# Fitting a minibinder to ribosomal protein uS15

A glutamine projects from a helix rich in arginine and lysine, offering an amide that can both donate and accept hydrogen bonds. It marks the middle of the site on the target, small ribosomal subunit protein uS15 from Pyrococcus abyssi. All structures and outcomes here are computed predictions, plausible but untested by experiment.

Target sequence: MARMHARKRGKSGSKRPPRTAPPIWLEYTVEDIENLVVKLRKEGYSTAMIGTILRDQYGIPTVKLFRDPDNPNRKLTITRILEKHGLAPEIPEDLMFLIKRAVNLRKHLEQHPKDLHSMRGLQLIESKIRRLVKYYKRKGKLPKDWRYDPEQAKLLVR

Starting binder sequence: DEYEIIMYVRKDDEDYFLYLWYDDDDNTYYLSVYSGDGVEEYRIDADGDGEKALEKAKELLEEKFGLSWDDIKILERLR

The two are predicted to dock like this:
């Protein structure tokens, strides 16, 4: 694995032409990438946003360019890094999708309180959310003490 | 459980969507009320007894919203 760097920052924009240099991400070790992913998670970024930050701010187009040090037969992923460090996403993606829809419907109904179609839709989506939460708690994919709280859900949605 | 129930009623030109549901975490039933005034959630103290929870939910609906159980349409009983 390649390793990492000092980038020029202060000057300005003059530039030499691009040369055939190794890609910037070759200056990062897998350990460096794992530490960075963990740091970003602790700052509150989602898995998707971590990937975006790695690409846009650190020049790492994807962590899948690296092999998983715990299983060299497969590529590294942000999700596996987070799992290894106990920082996996708290919410399965299909559940998060339903929660986002519920939050949007609640916001919509604040402005349009007589929209019965949306009100019925919200009732149905939130019943699905509560049943899916029970399912994932039984499957161990969601912590046993996790609760769907619509007011706190607004904070989970970006 | 057979006491998780999705319901609807219209009274005085207001529509109410009602959802009685059970939370395994605290062994408690809750009643969610969806109306033009927003969404409200009420804790039903029934020691996890679904029949008792339903009876208390009926009392709450009458007391706080003036909704008679006889007028409420059951849309779905959840399993």
């Amino acid at each position: 694995m390649a390793r990492m760097h000092a980038r020029k920052r202060g000057k300005s924009g003059s530039k030499r032409p691009p040369r055939t240099a190794p890609p910037i991400w070759l200056e990062y070790t897998v350990e460096d990438i794992e530490n960075l992913v963990v740091k970003l998670r602790k700052e509150g970024y989602s898995t998707a946003m971590i990937g975006t930050i790695l690409r846009d701010q650190y020049g790492i187009p994807t962590v899948k360019l690296f092999r998983d040090p715990d299983n060299p037969n497969r590529k590294l992923t942000i999700t596996r890094i987070l799992e290894k460090h106990g920082l996996a996403p708290e919410i399965p993606e299909d559940l998060m999708f339903l929660i986002k829809r519920a939050v949007n419907l609640r916001k919509h109904l604040e402005q349009h309180p007589k929209d019965l179609h949306s009100m019925r839709g919200l009732q149905l989506i939130e019943s699905k959310i509560r049943r899916l939460v029970k399912y994932y708690k039984r499957k161990g994919k969601l912590p046993k003490d996790w609760r769907y709280d619509p007011e706190q859900a607004k904070l989970l949605v970006r | 459980d057979e006491y998780e129930i999705i319901m609807y009623v219209r009274k005085d030109d207001e529509d109410y969507f009602l959802y009685l549901w059970y939370d395994d975490d605290d062994n408690t039933y809750y009643l969610s009320v969806y109306s033009g005034d927003g969404v409200e959630e009420y804790r039903i103290d029934a020691d996890g007894d679904g029949e008792k929870a339903l009876e208390k939910a009926k009392e709450l609906l009458e007391e706080k919203f003036g909704l008679s159980w006889d007028d409420i349409k059951i849309l779905e009983r959840l399993r």

The binder has 79 residues, so all higher numbers belong to the target, and lower-numbered target residues are identified as such. At the start, the binder lays its sheet against the helix, and the backbones of Met7 and Leu18 hydrogen-bond to that glutamine, Gln123. Each round makes replacements in the incumbent, the best design so far.

## 1. G36S

Does G36S impair binding? No, predicted binding improves slightly, and the variant becomes the incumbent.

Gly36, in a binder loop, only grazes the target's Pro113 and Met119. Serine rests against Pro113, suggesting that a small side chain fills a little spare room.

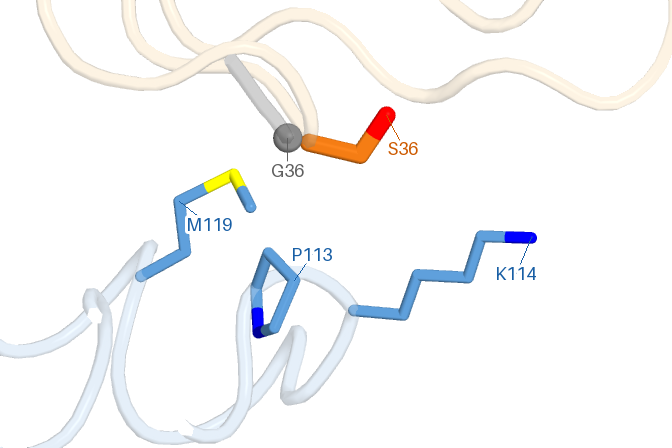
G36S beside target Pro113, Lys114 and Met119, with the old side chain gray, the new one orange and the target's residues blue. These views use one predicted model apiece and draw its polar contacts as dashes; only those that persist from model to model count as bonds in the text.

## 2. D15I

Does D15I reduce how well the binder holds on? No, the modelled hold is about the same, and the incumbent stays.

Either side chain on strand 2 lies against the target's Leu116. Isoleucine looks the more natural partner for leucine, but neither it nor a new salt bridge from Asp26 to Arg147 brings a clear benefit.

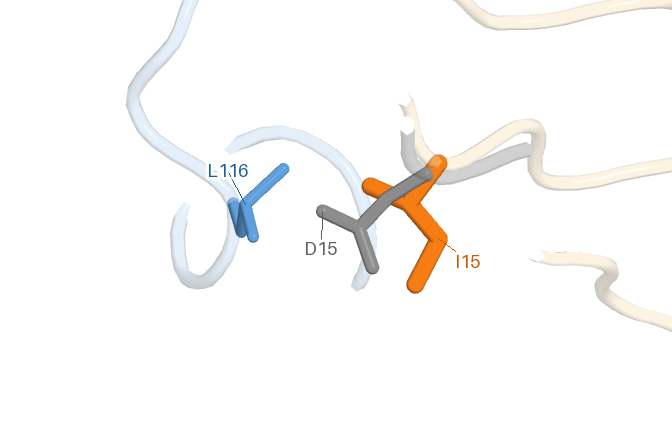
D15I beside target Leu116.

## 3. F17Y

Is F17Y predicted to improve on the incumbent? No, it is probably a step backward and is not kept.

On strand 2, both rings cover the target's Met119, Arg120 and Gln123. However, the backbone hydrogen bonds from Met7 and Leu18 to Gln123 disappear. Accommodating the added hydroxyl may shift the sheet a little.

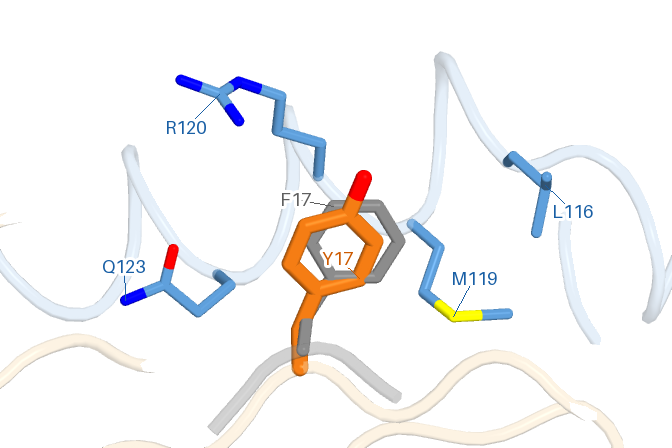
F17Y among target Leu116, Met119, Arg120 and Gln123.

## 4. I6E, D15Y, F17L and Y42F

What do I6E, D15Y, F17L and Y42F do to the strength of the complex? They greatly weaken it in the model and are discarded.

On strand 1, Glu6 trades isoleucine's packing against Gln123 for salt bridges to Arg120 and Arg131 and a hydrogen bond to Ser127. Tyr15 reaches the target's loop at Pro113 and Lys114, Leu17 adds contact with Leu116, and Phe42 meets the target's Arg3. Met7 loses its bond to Gln123. These mostly added contacts do not explain the setback, and no single replacement can be blamed.

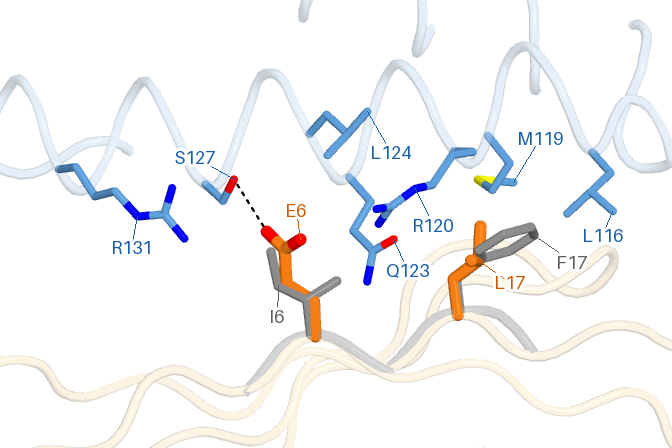
F17L and I6E near target Leu116, Arg120, Gln123, Ser127 and Arg131, with the old binder laid onto the new pose.

## 5. W21Q

How does W21Q alter the interaction with the target? The predicted interaction is sharply diminished, so Trp21 stays.

This strand 2 tryptophan lies against the target's Arg130, whereas the glutamine variant cannot be placed reliably. A broad aromatic face suits arginine's flat, charged end, and glutamine probably cannot supply the same support.

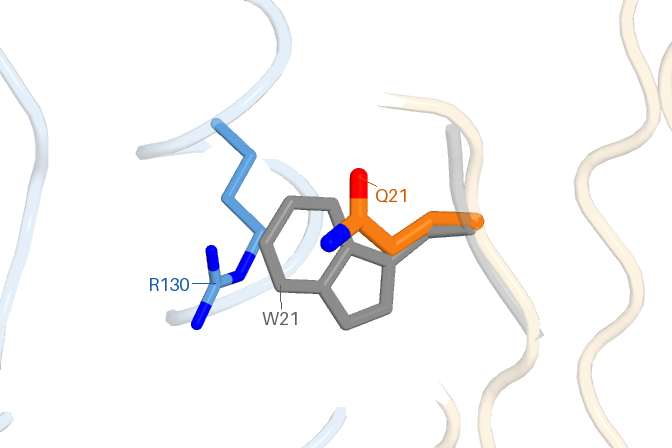
W21Q and target Arg130, with the old binder laid onto the new pose.

## 6. F17L

If F17L is introduced alone, does binding go down? Yes, predicted binding drops steeply, and the incumbent stands.

Phe17 spans the target's Met119, Arg120 and Gln123; with leucine, no dependable bound arrangement emerges. Among its present neighbours, the ring seems to provide packing that the smaller side chain cannot.

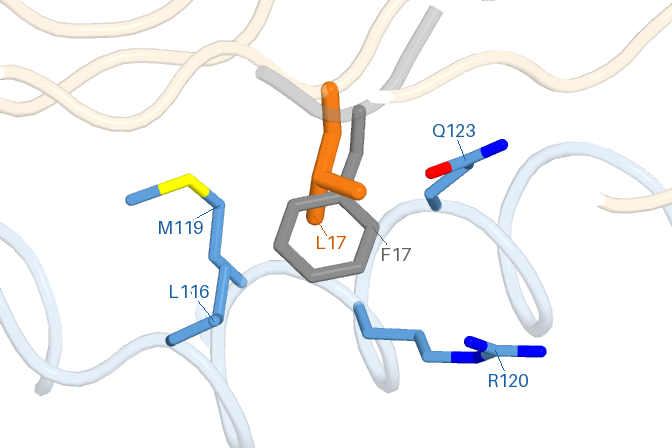
F17L with target Leu116, Met119, Arg120 and Gln123.

## 7. E4Q, Y19L, V39Q and L78Q

Do E4Q, Y19L, V39Q and L78Q impair binding? Yes, predicted binding is severely impaired, and none is kept.

In the incumbent, Glu4 pairs with the target's Lys134 and Tyr19 leans on Ser127, while Val39 and Leu78 make only glancing contact. The variant has no trustworthy placement. Removing an acid opposite a basic surface may contribute, but the effects cannot be separated.

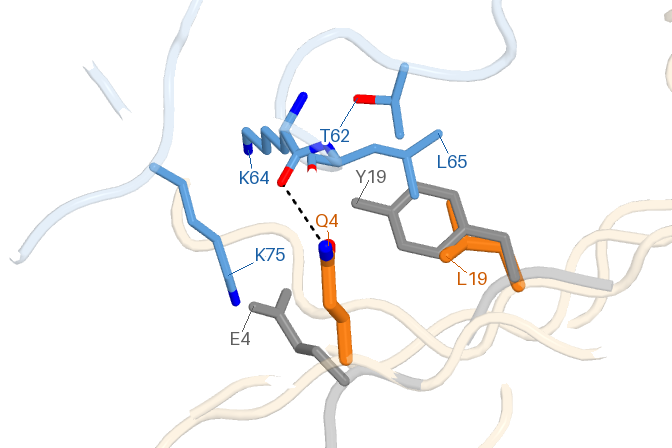
E4Q and Y19L with target Thr62, Lys64, Leu65 and Lys75, the old binder laid onto the new pose.

## 8. I6L, F17Y, K58E and L75F

Do I6L, F17Y, K58E and L75F loosen the binder's hold? Yes, the computed hold is reduced, and the incumbent remains.

Leu6 and Tyr17 keep their predecessors' partners, position 58 on the binder's helix stays out of contact, and Phe75 on strand 5 engages Arg120 more fully. The binder's Arg79, though, comes near the target's Lys134 and Arg138. Repulsion there could contribute, as could the tyrosine that looks doubtful in round 3.

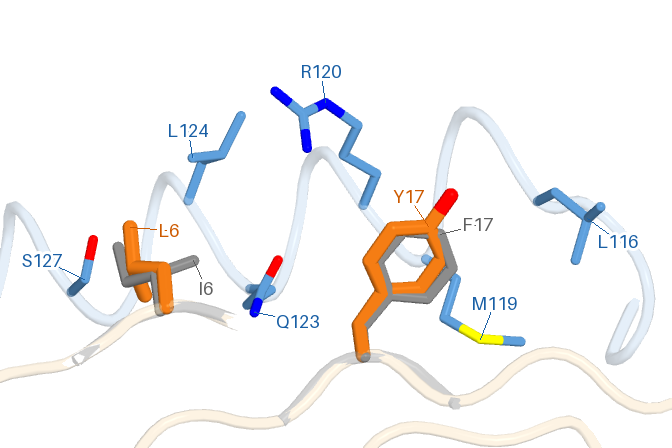
F17Y and I6L near target Met119, Arg120, Gln123 and Leu124.

## 9. Y19T

Is Y19T predicted to improve on the incumbent? Yes, by a wide margin, and it is carried forward.

Tyr19 on strand 2 rests on the target's Ser127, whereas threonine hydrogen-bonds to Gln123. Glu4 leaves Lys134 to bond with Ser127 and Arg130, and Glu2 takes over Lys134. The links from Tyr22 to Lys134 and from Glu41 to Arg130 are lost. A short polar side chain plausibly lets the sheet settle better while giving Gln123 another partner.

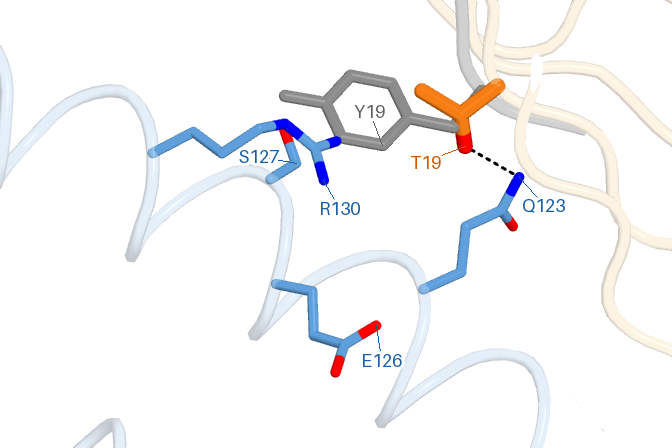
Y19T among target Gln123, Glu126, Ser127 and Arg130.

## 10. E4D, I6E, M7F and F17Y

What do E4D, I6E, M7F and F17Y do to the strength of the complex? They are expected to weaken it and are set aside.

Asp4, perhaps too short, loses glutamate's bonds to the target's Ser127, Arg130 and Arg131. Glu6 gains Arg120 and Ser127 but gives up Leu124, Phe7 lacks the backbone bond to Gln123, and Tyr17 keeps the same partners. The losses along strand 1 offer a likely explanation, though no replacement is isolated.

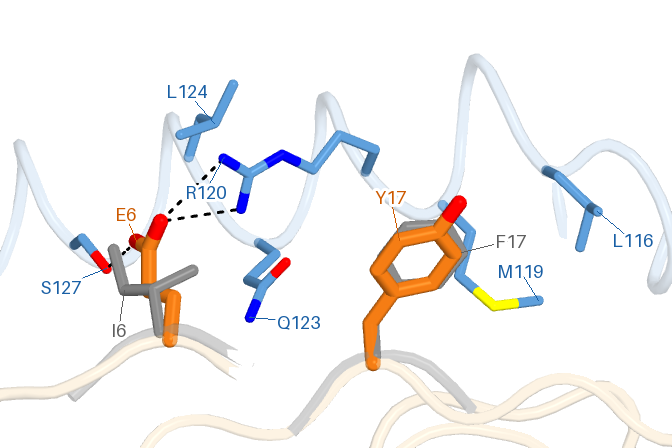
F17Y and I6E near target Arg120, Gln123, Leu124 and Ser127.

## 11. S36Y

How does S36Y alter the interaction? It leaves the predicted strength essentially unaltered, so Ser36 stays.

Serine touches the target's Pro113 and Lys114; tyrosine covers Lys114, Leu116 and Met119. Phe17 loses Leu116, and salt bridges come and go elsewhere, so the ring appears to redistribute contact without a net gain.

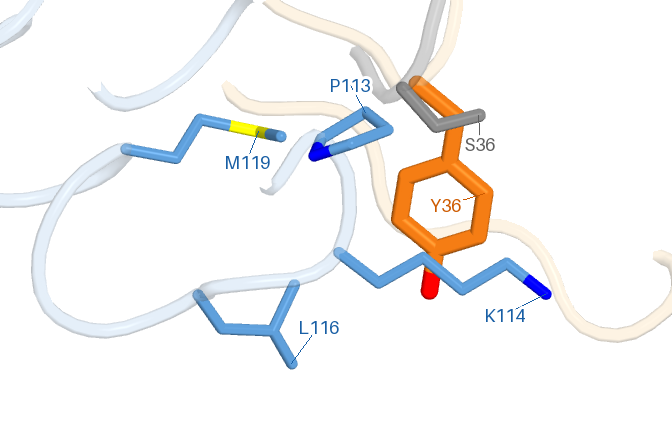
S36Y near target Pro113, Lys114, Leu116 and Met119, with the old binder laid onto the new pose.

## 12. I6H, D15N, F17L and S32N

If I6H, D15N, F17L and S32N are introduced, does binding go down? No, predicted binding goes up, and all four enter the incumbent.

His6 stays against the target's Gln123, leaves Leu124 and hydrogen-bonds to Arg120. Asn15 retains Leu116, Leu17 keeps Leu116, Met119 and Arg120 but leaves Gln123, and Asn32 on strand 3 brushes Arg130. Elsewhere, Tyr8 gains Leu116, Leu75 gains Arg120 and Asp24 pairs with Lys134, although Met7 loses its bond to Gln123.

The credit belongs to the group. F17L alone fares badly in round 6, so its effect seems to depend on its neighbours, which now include His6 and Thr19.

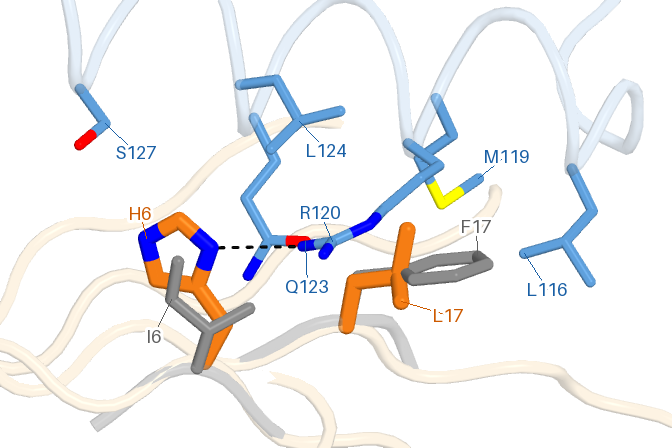
F17L and I6H near target Leu116, Met119, Arg120 and Gln123, with the old binder laid onto the new pose.

## 13. V39I

Does V39I impair binding? No, predicted binding is left intact but no better, so Val39 stays.

Both branched side chains on strand 4 meet the target's Arg106, and the extra carbon finds no new partner.

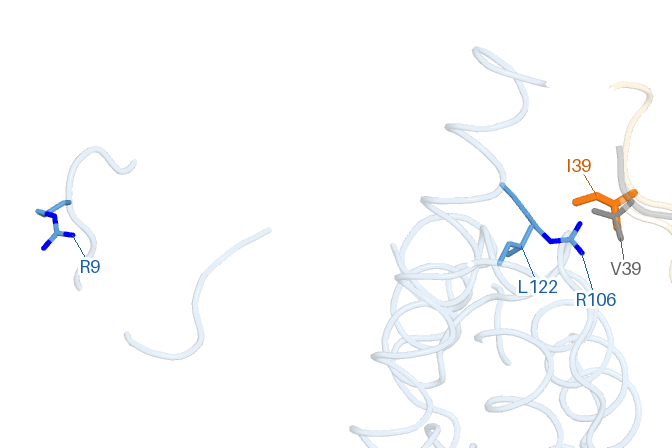
V39I near target Arg9, Arg106 and Leu122.

## 14. E41K

Does E41K reduce the binder's hold? No, the modelled hold is largely unaffected, and the incumbent stands.

Glu41 on strand 4 has had no salt bridge to Arg130 since round 9, and lysine finds no lasting partner either. That probably explains why reversing the charge is tolerated.

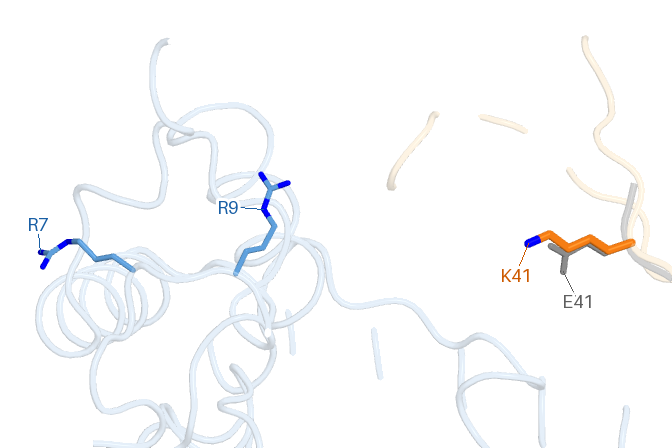
E41K with target Arg7 and Arg9.

## 15. S35T

Is S35T predicted to improve on the incumbent? No, it is roughly equal and is not adopted.

Either loop residue only skims the target's Met119. Leu17 gains Gln123, while Val39 loses Arg106 and Glu76 loses Arg120, shifts that may offset one another.

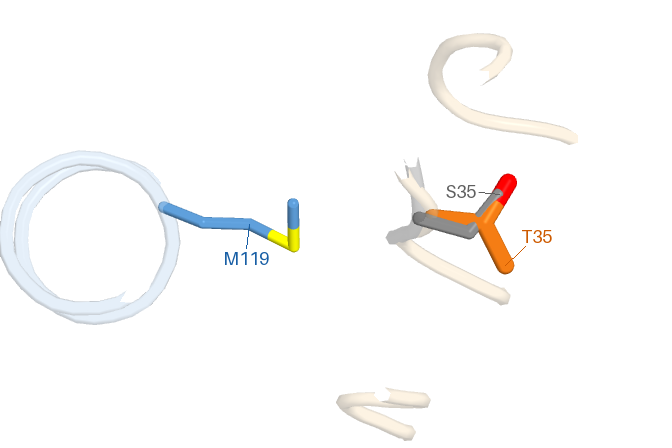
S35T beside target Met119.

## 16. N32W, Y34M, E59V and L75V

What do N32W, Y34M, E59V and L75V do to the strength of the complex? They are predicted to weaken it greatly and are dropped.

On strand 3, Met34 preserves tyrosine's packing against the target's Met119, Leu122 and Gln123 but lacks its hydrogen bond to Glu126, which Trp32 now lies against. Val75 draws back from Arg120, and position 59 remains out of contact. Covering a carboxylate while removing its partner could be costly, although this round cannot single out a cause.

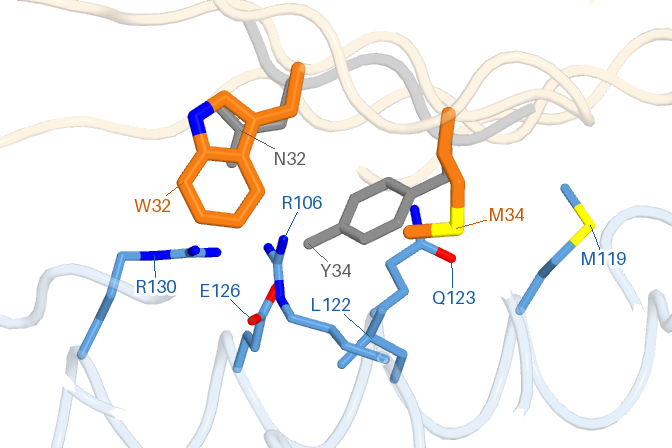
Y34M and N32W near target Met119, Leu122, Gln123, Glu126 and Arg130.

## 17. N15D, E41Y, Y42F and I72V

How do N15D, E41Y, Y42F and I72V alter the interaction? Its computed strength hardly changes, and the incumbent remains.

Asp15 keeps the target's Leu116, and positions 42 and 72 make no sustained contact. Tyr41 hydrogen-bonds to Arg106 and Glu126 and touches Pro150, while Val39 loses Arg106. The contacts do not make clear why the new bonds bring no gain.

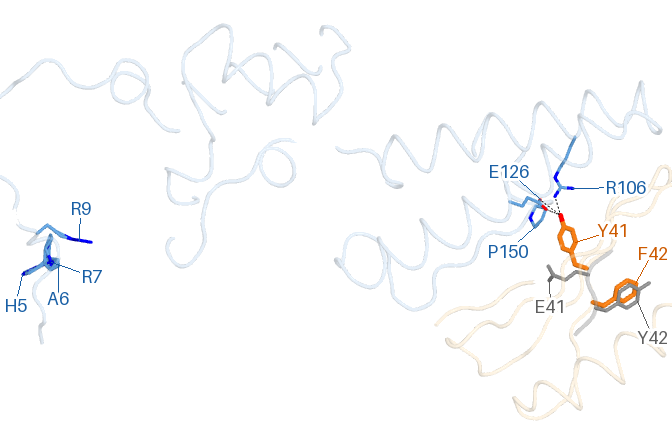
E41Y and Y42F near target Arg7, Arg9, Arg106, Glu126 and Pro150.

## What this target wants from a binder

The best design is that of round 12, which carries I6H, D15N, F17L, Y19T, S32N and G36S. It is predicted to bind far better than the starting design, with a confidently modelled interface.

Final binder sequence: DEYEIHMYVRKDDENYLLTLWYDDDDNTYYLNVYSSDGVEEYRIDADGDGEKALEKAKELLEEKFGLSWDDIKILERLR

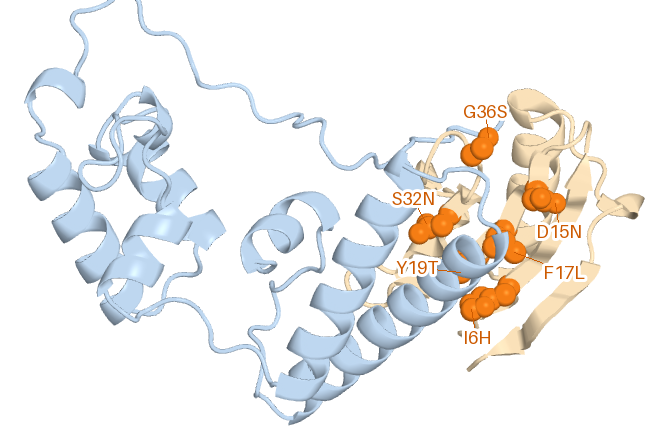
The final complex, with the target pale blue, the binder pale orange and the side chains that differ from the start as orange spheres.

The predictions favor hydrogen-bond partners for the target's Gln123, supplied by the backbone of Leu18 and a small, polar Thr19. They also favor aromatic support from Trp21 against Arg130 and, on less direct evidence, from Tyr34, which covers Met119 and Leu122 while bonding to Glu126. Position 17 suits a nonpolar side chain facing Met119 and Arg120: phenylalanine in the original setting, or leucine in the company of His6, Asn15, Thr19 and Asn32.

Around this centre, the favored design sets acids against the target's bases: Glu4 with Arg130, Glu2 and Asp24 with Lys134, Asp25 with Lys137, Asp23 with Arg147 and Glu76 with Arg120. Serine at position 36 has a slight edge over glycine, while positions 15, 35, 39 and 41 tolerate the single replacements tried.

The predictions argue against glutamine at position 21, leucine at 17 without supporting changes, and probably tyrosine at 17. Combined replacements also counsel caution about shortening or neutralizing Glu4 and removing Tyr34. Extra contacts alone are a poor guide, since several variants gain them with no improvement in predicted binding.